# Interface mutations in a minibinder against RimI

The target was the ribosomal protein S18 acetylase RimI from Streptomyces. Its site comprised a cleft lined with tyrosines and aliphatic residues, flanked by loops carrying both charged and hydrophobic side chains.

Target sequence: MDITIRRARDEELDAIGELTAQVYLGDGLLDFGDSDPYLTTLRDARRRAAEAELLVAADAASDEVLGAVAFAVYGGGYAELARPGEGEFRMLAVRPQSRRRGAAEALVRACLDRGRALGLRRIVISSQQSMTAAHRLYERLGFVRAPERDWSPIAKSDLTLWAFTVEL

Starting 86-residue binder: NDDEDEAAEKFLVSREDYLLLLKVLLKKRGQTKTFEKMKKEVSDGKDLNLNEIEDLFKKNVNGEAFQAFLKQLAYYRAGVGPSAAV

All structures and effects on binding were computational predictions, not measurements. Each trial mutated the template, meaning the best binder so far.

## Trial 1: Q67→V

Binder Q67, in helix 5, hydrogen-bonded to the backbone of target K156 and D158. Q67→V rendered the binder far less potent in predicted binding. No reliable pose emerged, possibly because valine's side chain cannot form those bonds.

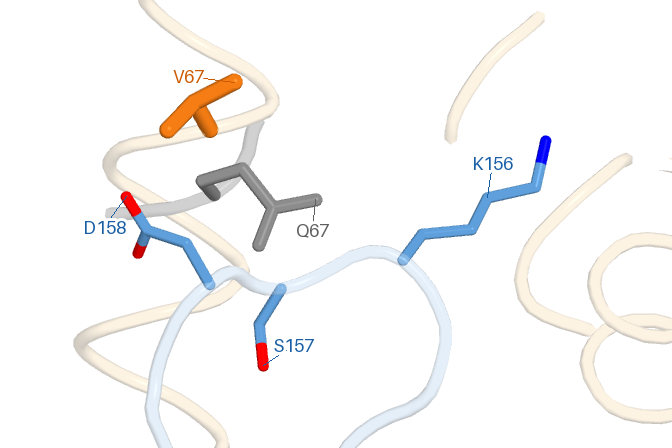
Q67→V beside target K156, S157 and D158, with the old side chain gray, the new one orange and target residues blue. The close-ups each come from a single predicted structure, whose polar contacts are dashed; the discussion ignores those that don't recur across predictions.

## Trial 2: A8→M/F11→I/S83→N/A85→L

Binder A8 and F11 touched target K156 and I154, respectively. In the binder's C-terminal tail, S83 hydrogen-bonded to target S127 and Y138, and A85 lay against target V23 and Y24. The set amounted to a large predicted downgrade. The binder could not be placed confidently, and no single mutation could be blamed.

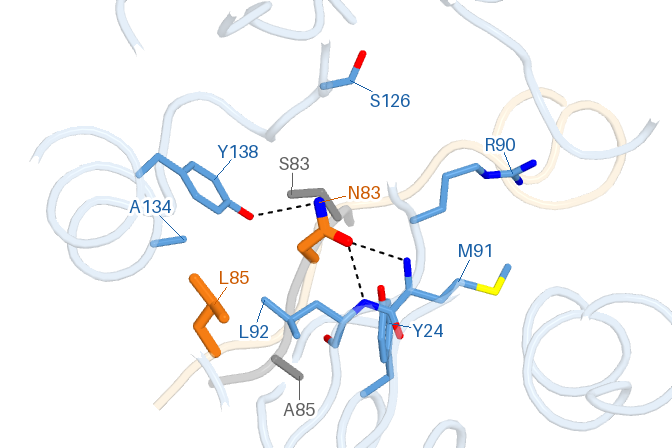
S83→N/A85→L near target Y24, L92 and Y138.

## Trial 3: A74→V

Binder A74, in helix 5, rested against target P153 and I154. Predicted affinity following A74→V was essentially unchanged, and the mutation was not kept. Valine additionally reached target L159, while binder V80 lost contact with target P153, so gain and loss may have cancelled.

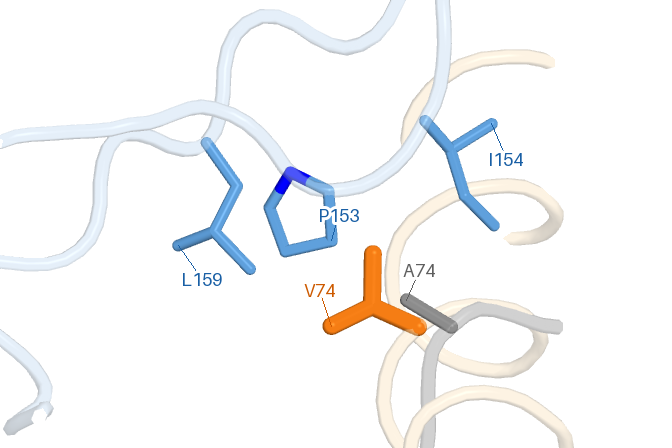
A74→V with target P153, I154 and L159.

## Trial 4: Q67→H

Besides forming its hydrogen bonds, binder Q67 lay against target S157 and D158. The Q67→H variant was predicted to bind far more weakly than the template and yielded no dependable pose. Histidine can hydrogen-bond, so glutamine's reach and geometry probably mattered beyond polarity alone.

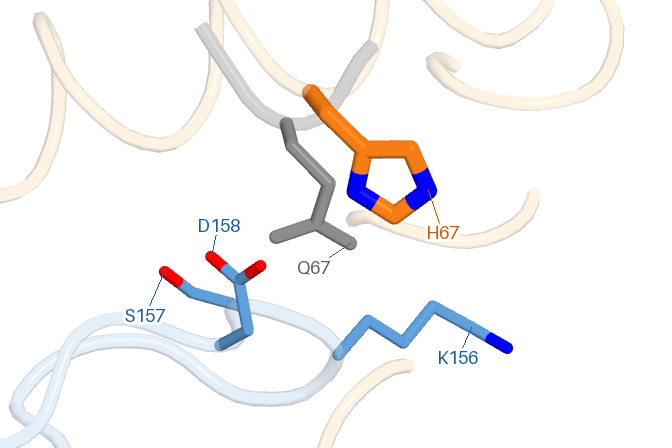
Q67→H beside target K156, S157 and D158.

## Trial 5: L70→V

Binder L70, in helix 5, contacted target I154, K156 and S157. L70→V made the binder less potent in modelled binding. Valine retained I154 and S157 but lost K156, suggesting that it was too short to cover this loop.

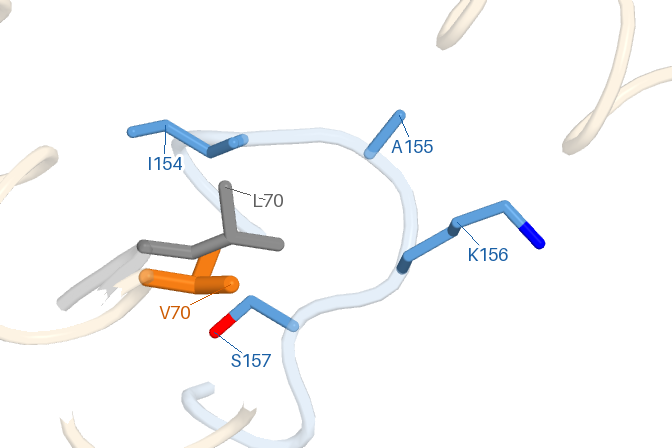
L70→V against the target loop from I154 to S157.

## Trial 6: A78→F

Binder A78, at the end of helix 5, only grazed target E80 and R90. A78→F represented a predicted upgrade and entered the template. Phenylalanine contacted target E80, P153 and I154, and its backbone hydrogen-bonded to target R90. The larger side chain probably filled vacant space. Elsewhere, binder N51 and Y76 gained hydrogen bonds to target K156 and T41, respectively.

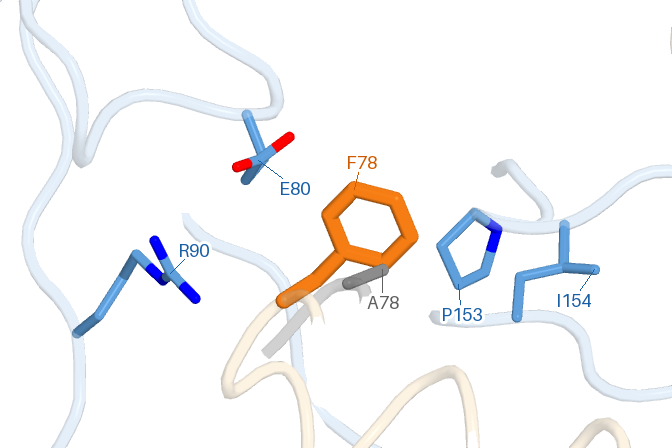
A78→F among target E80, R90, P153 and I154.

## Trial 7: Q72→H

Binder Q72, in helix 5, touched target F32 and hydrogen-bonded to target D36. Computed affinity following Q72→H turned out higher, and the mutation was carried forward. Histidine hydrogen-bonded to target D31 instead and lay against both D31 and F32. Its flat, polar ring plausibly suited these neighboring acidic and aromatic residues.

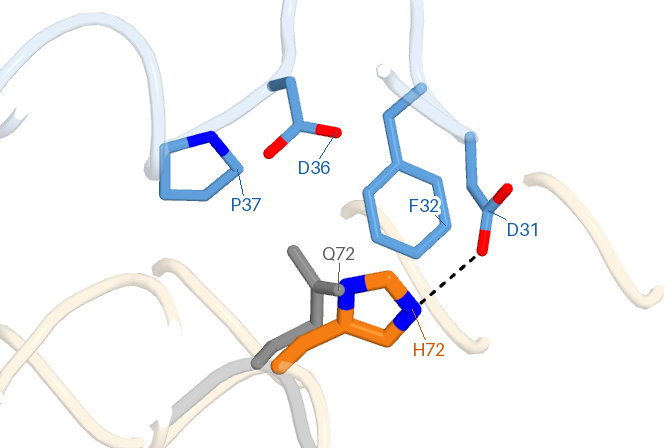
Q72→H near target D31, F32 and D36.

## Trial 8: L25→K/L70→Y/Y75→F/V86→S

Binder L25 touched target F32, and binder L70 met target K156 and S157. Binder Y75 hydrogen-bonded to target Q128, while the terminal V86 sat among target L92, A104 and L137. This variant was a far weaker predicted binder than the template, and its pose was unresolved. Lost hydrophobic contact, crowding at position 70 or the missing tyrosine hydroxyl could each have contributed.

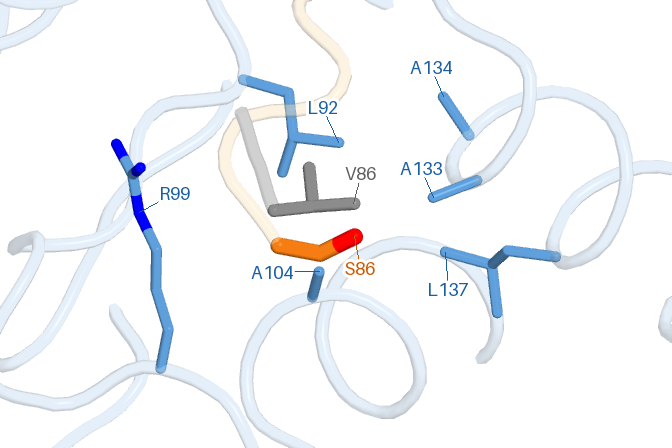
V86→S near target L92, A104 and L137.

## Trial 9: G79→Q/G81→I/S83→W/V86→F

In the binder's tail, the G79 and G81 backbones hydrogen-bonded to target Y38, S83 touched target M131, and V86 occupied the hydrophobic patch around target L92. The mutations rendered predicted binding far less potent. Both bonds to Y38 disappeared, the tryptophan met target Y24, Y38 and Q128, and binder H72 lost target D31. The enlarged tail probably no longer fitted the cleft in its former position.

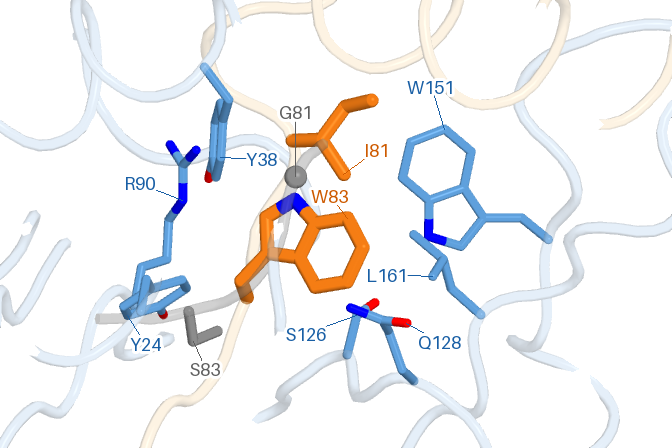
S83→W/G81→I near target Y24, Y38 and Q128, with the old binder overlaid on the new pose.

## Trial 10: L21→V

Binder L21, in helix 2, rested on target P37. L21→V was roughly neutral for predicted binding, leaving the template unchanged. Valine scarcely reached P37, while binder L50 gained contact with target A155. The leucine contact was apparently dispensable or compensated.

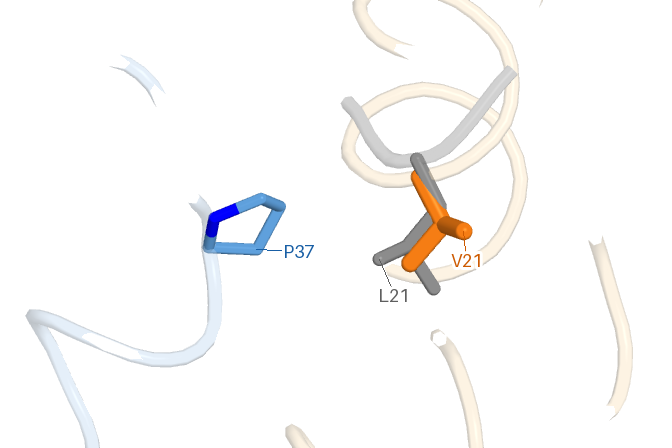
L21→V beside target P37.

## Trial 11: L21→V/V24→P/R77→K/F78→I

In binder helix 2, L21 touched target P37, and V24 touched target F32, S35 and P37. In helix 5, R77 brushed target R47, and F78 lay against target P153 and I154. Predicted affinity turned out higher, and all four mutations joined the template.

Binder I78 kept phenylalanine's contacts and also reached target E80. Binder P24 retained target F32 and P37, whereas V21 and K77 made little steady contact with the target. A better fit at position 78 was one possible explanation, but the combination did not isolate it.

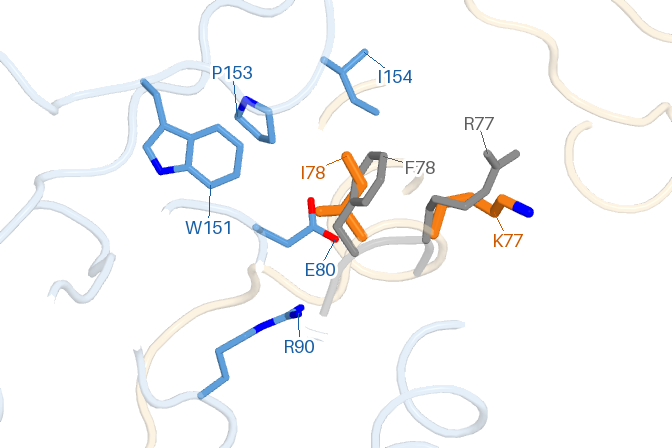
F78→I/R77→K with target E80, R90, P153 and I154.

## Trial 12: L20→I

Binder L20, in helix 2, contacted target P37. The L20→I variant was about equal to the template in predicted binding and was not retained. Isoleucine preserved the contact, suggesting that either branching pattern served.

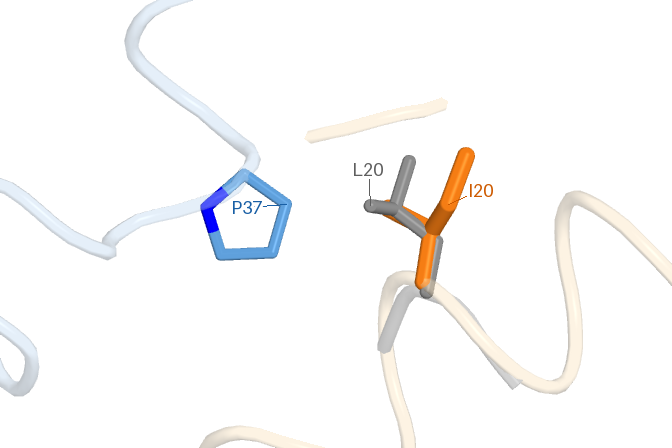
L20→I beside target P37.

## Trial 13: A7→V/E54→L/Q67→R/A85→S

Binder A7 grazed target A155, binder E54 formed a salt bridge with target K156, and binder Q67 bonded to that loop's backbone. The binder's A85 backbone hydrogen-bonded to target D27 and R99. Together, the mutations left the binder less potent in predicted binding.

Binder V7 met target A155, S85 kept its backbone bonds, and R67 traded glutamine's hydrogen bonds for a salt bridge with target D158. Target K156 lost its salt bridge to position 54 and its hydrogen bond to binder N51. These polar losses may have outweighed the gains.

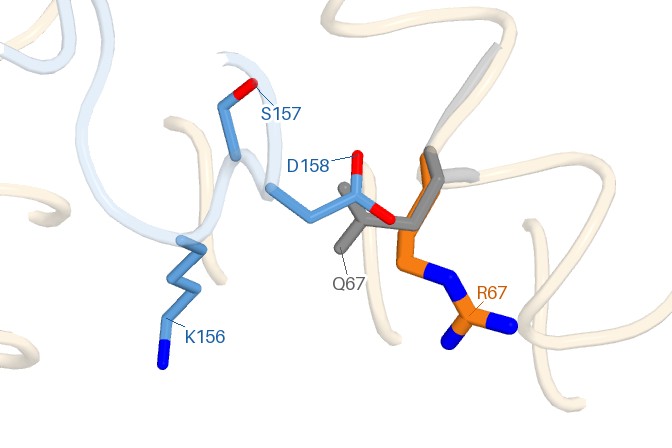
Q67→R beside target K156, S157 and D158.

## Trial 14: A8→Y/L73→W/S83→W/V86→D

Binder A8 and L73 touched target K156 and I154, respectively. Binder S83 hydrogen-bonded to target S127, and binder V86 contacted target L92, A104 and L137. The combination was a large computed downgrade.

Binder W83 lost the S127 bond and took over part of valine's hydrophobic patch, while D86 bonded to the backbone of target G102 and A103. Binder D5 also lost its salt bridge with target K156. The added bulk may have displaced better interactions, although individual effects remained unresolved.

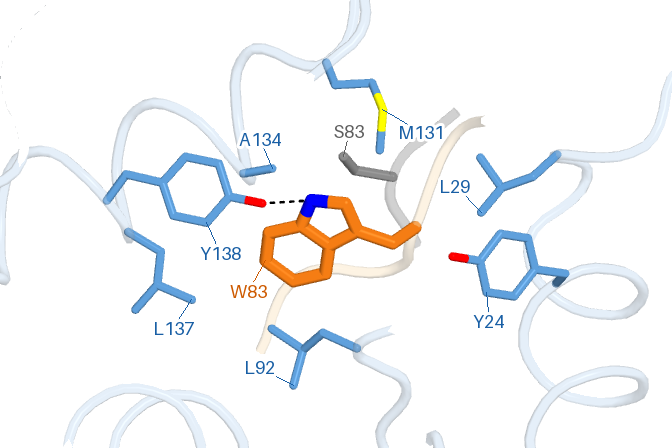
S83→W among target L92, A134, L137 and Y138.

## Trial 15: H72→Q

Binder H72 lay against target D31 and F32 and hydrogen-bonded to D31. Modelled affinity following H72→Q was lower. Glutamine kept F32 but returned to bonding with target D36, supporting the inference that histidine's engagement of D31 was useful.

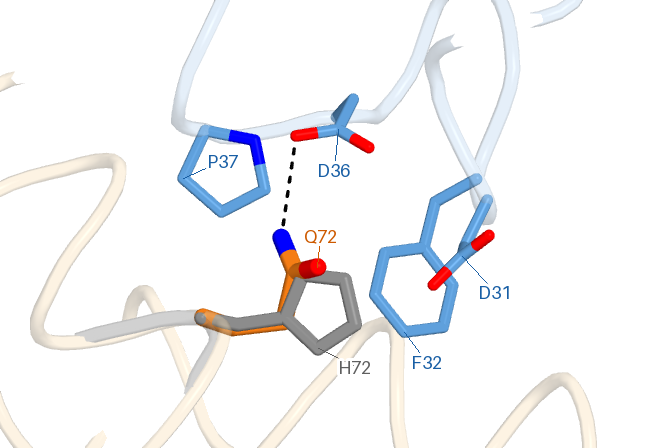
H72→Q near target D31, F32 and D36.

## Trial 16: G81→Q

Binder G81, in the tail, hydrogen-bonded through its backbone to target Y38. The G81→Q variant was predicted to be a far weaker binder than the template. Its backbone bonded to target Y24 instead, and binder P82 and S83 lost target L29 and M131, respectively. Glycine's small size or flexibility probably allowed the tail to seat in the cleft.

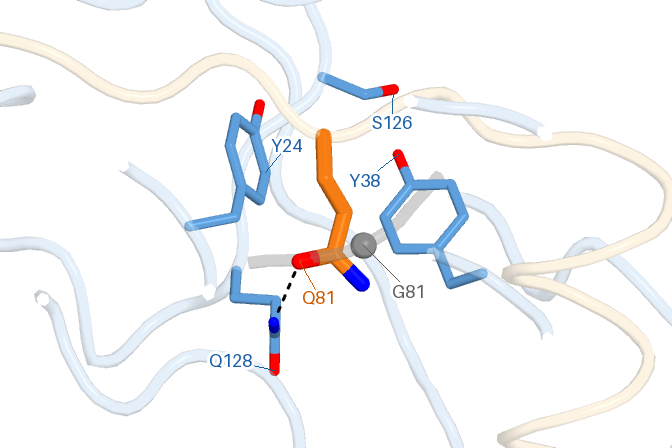
G81→Q near target Y24, Y38 and Q128, with the old binder overlaid on the new pose.

## Final design: L21→V/V24→P/Q72→H/R77→K/A78→I

The best design came from trial 11 and was predicted to bind far better than the starting binder, with a confidently modelled interface.

Final sequence: NDDEDEAAEKFLVSREDYLLVLKPLLKKRGQTKTFEKMKKEVSDGKDLNLNEIEDLFKKNVNGEAFQAFLKHLAYYKIGVGPSAAV

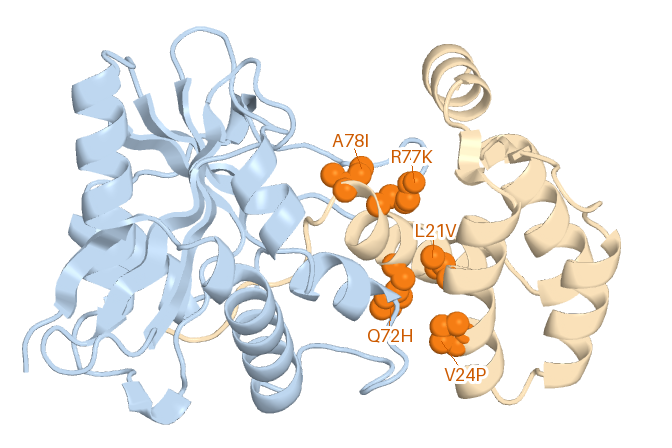
The final complex, with the target pale blue, the binder pale orange and side chains differing from the start as orange spheres.

Binder helix 5 and the tail carried most of the interface. In the helix, the predictions favored glutamine at 67 for bonding to the target backbone, leucine at 70, and histidine at 72 beside target D31 and F32. At 78 they favored a hydrophobic side chain larger than alanine against target P153 and I154. Conservative aliphatic changes at binder positions 20, 21 and 74 made little difference.

In the tail, the predictions favored glycine at 81. Combined mutations suggested, less directly, keeping the binder's G79, a small polar residue at 83, a compact hydrophobic residue at 86, and acidic residues at 5 and 54 facing target K156. The predictions argued most consistently against replacing binder Q67 or adding bulk to the tail.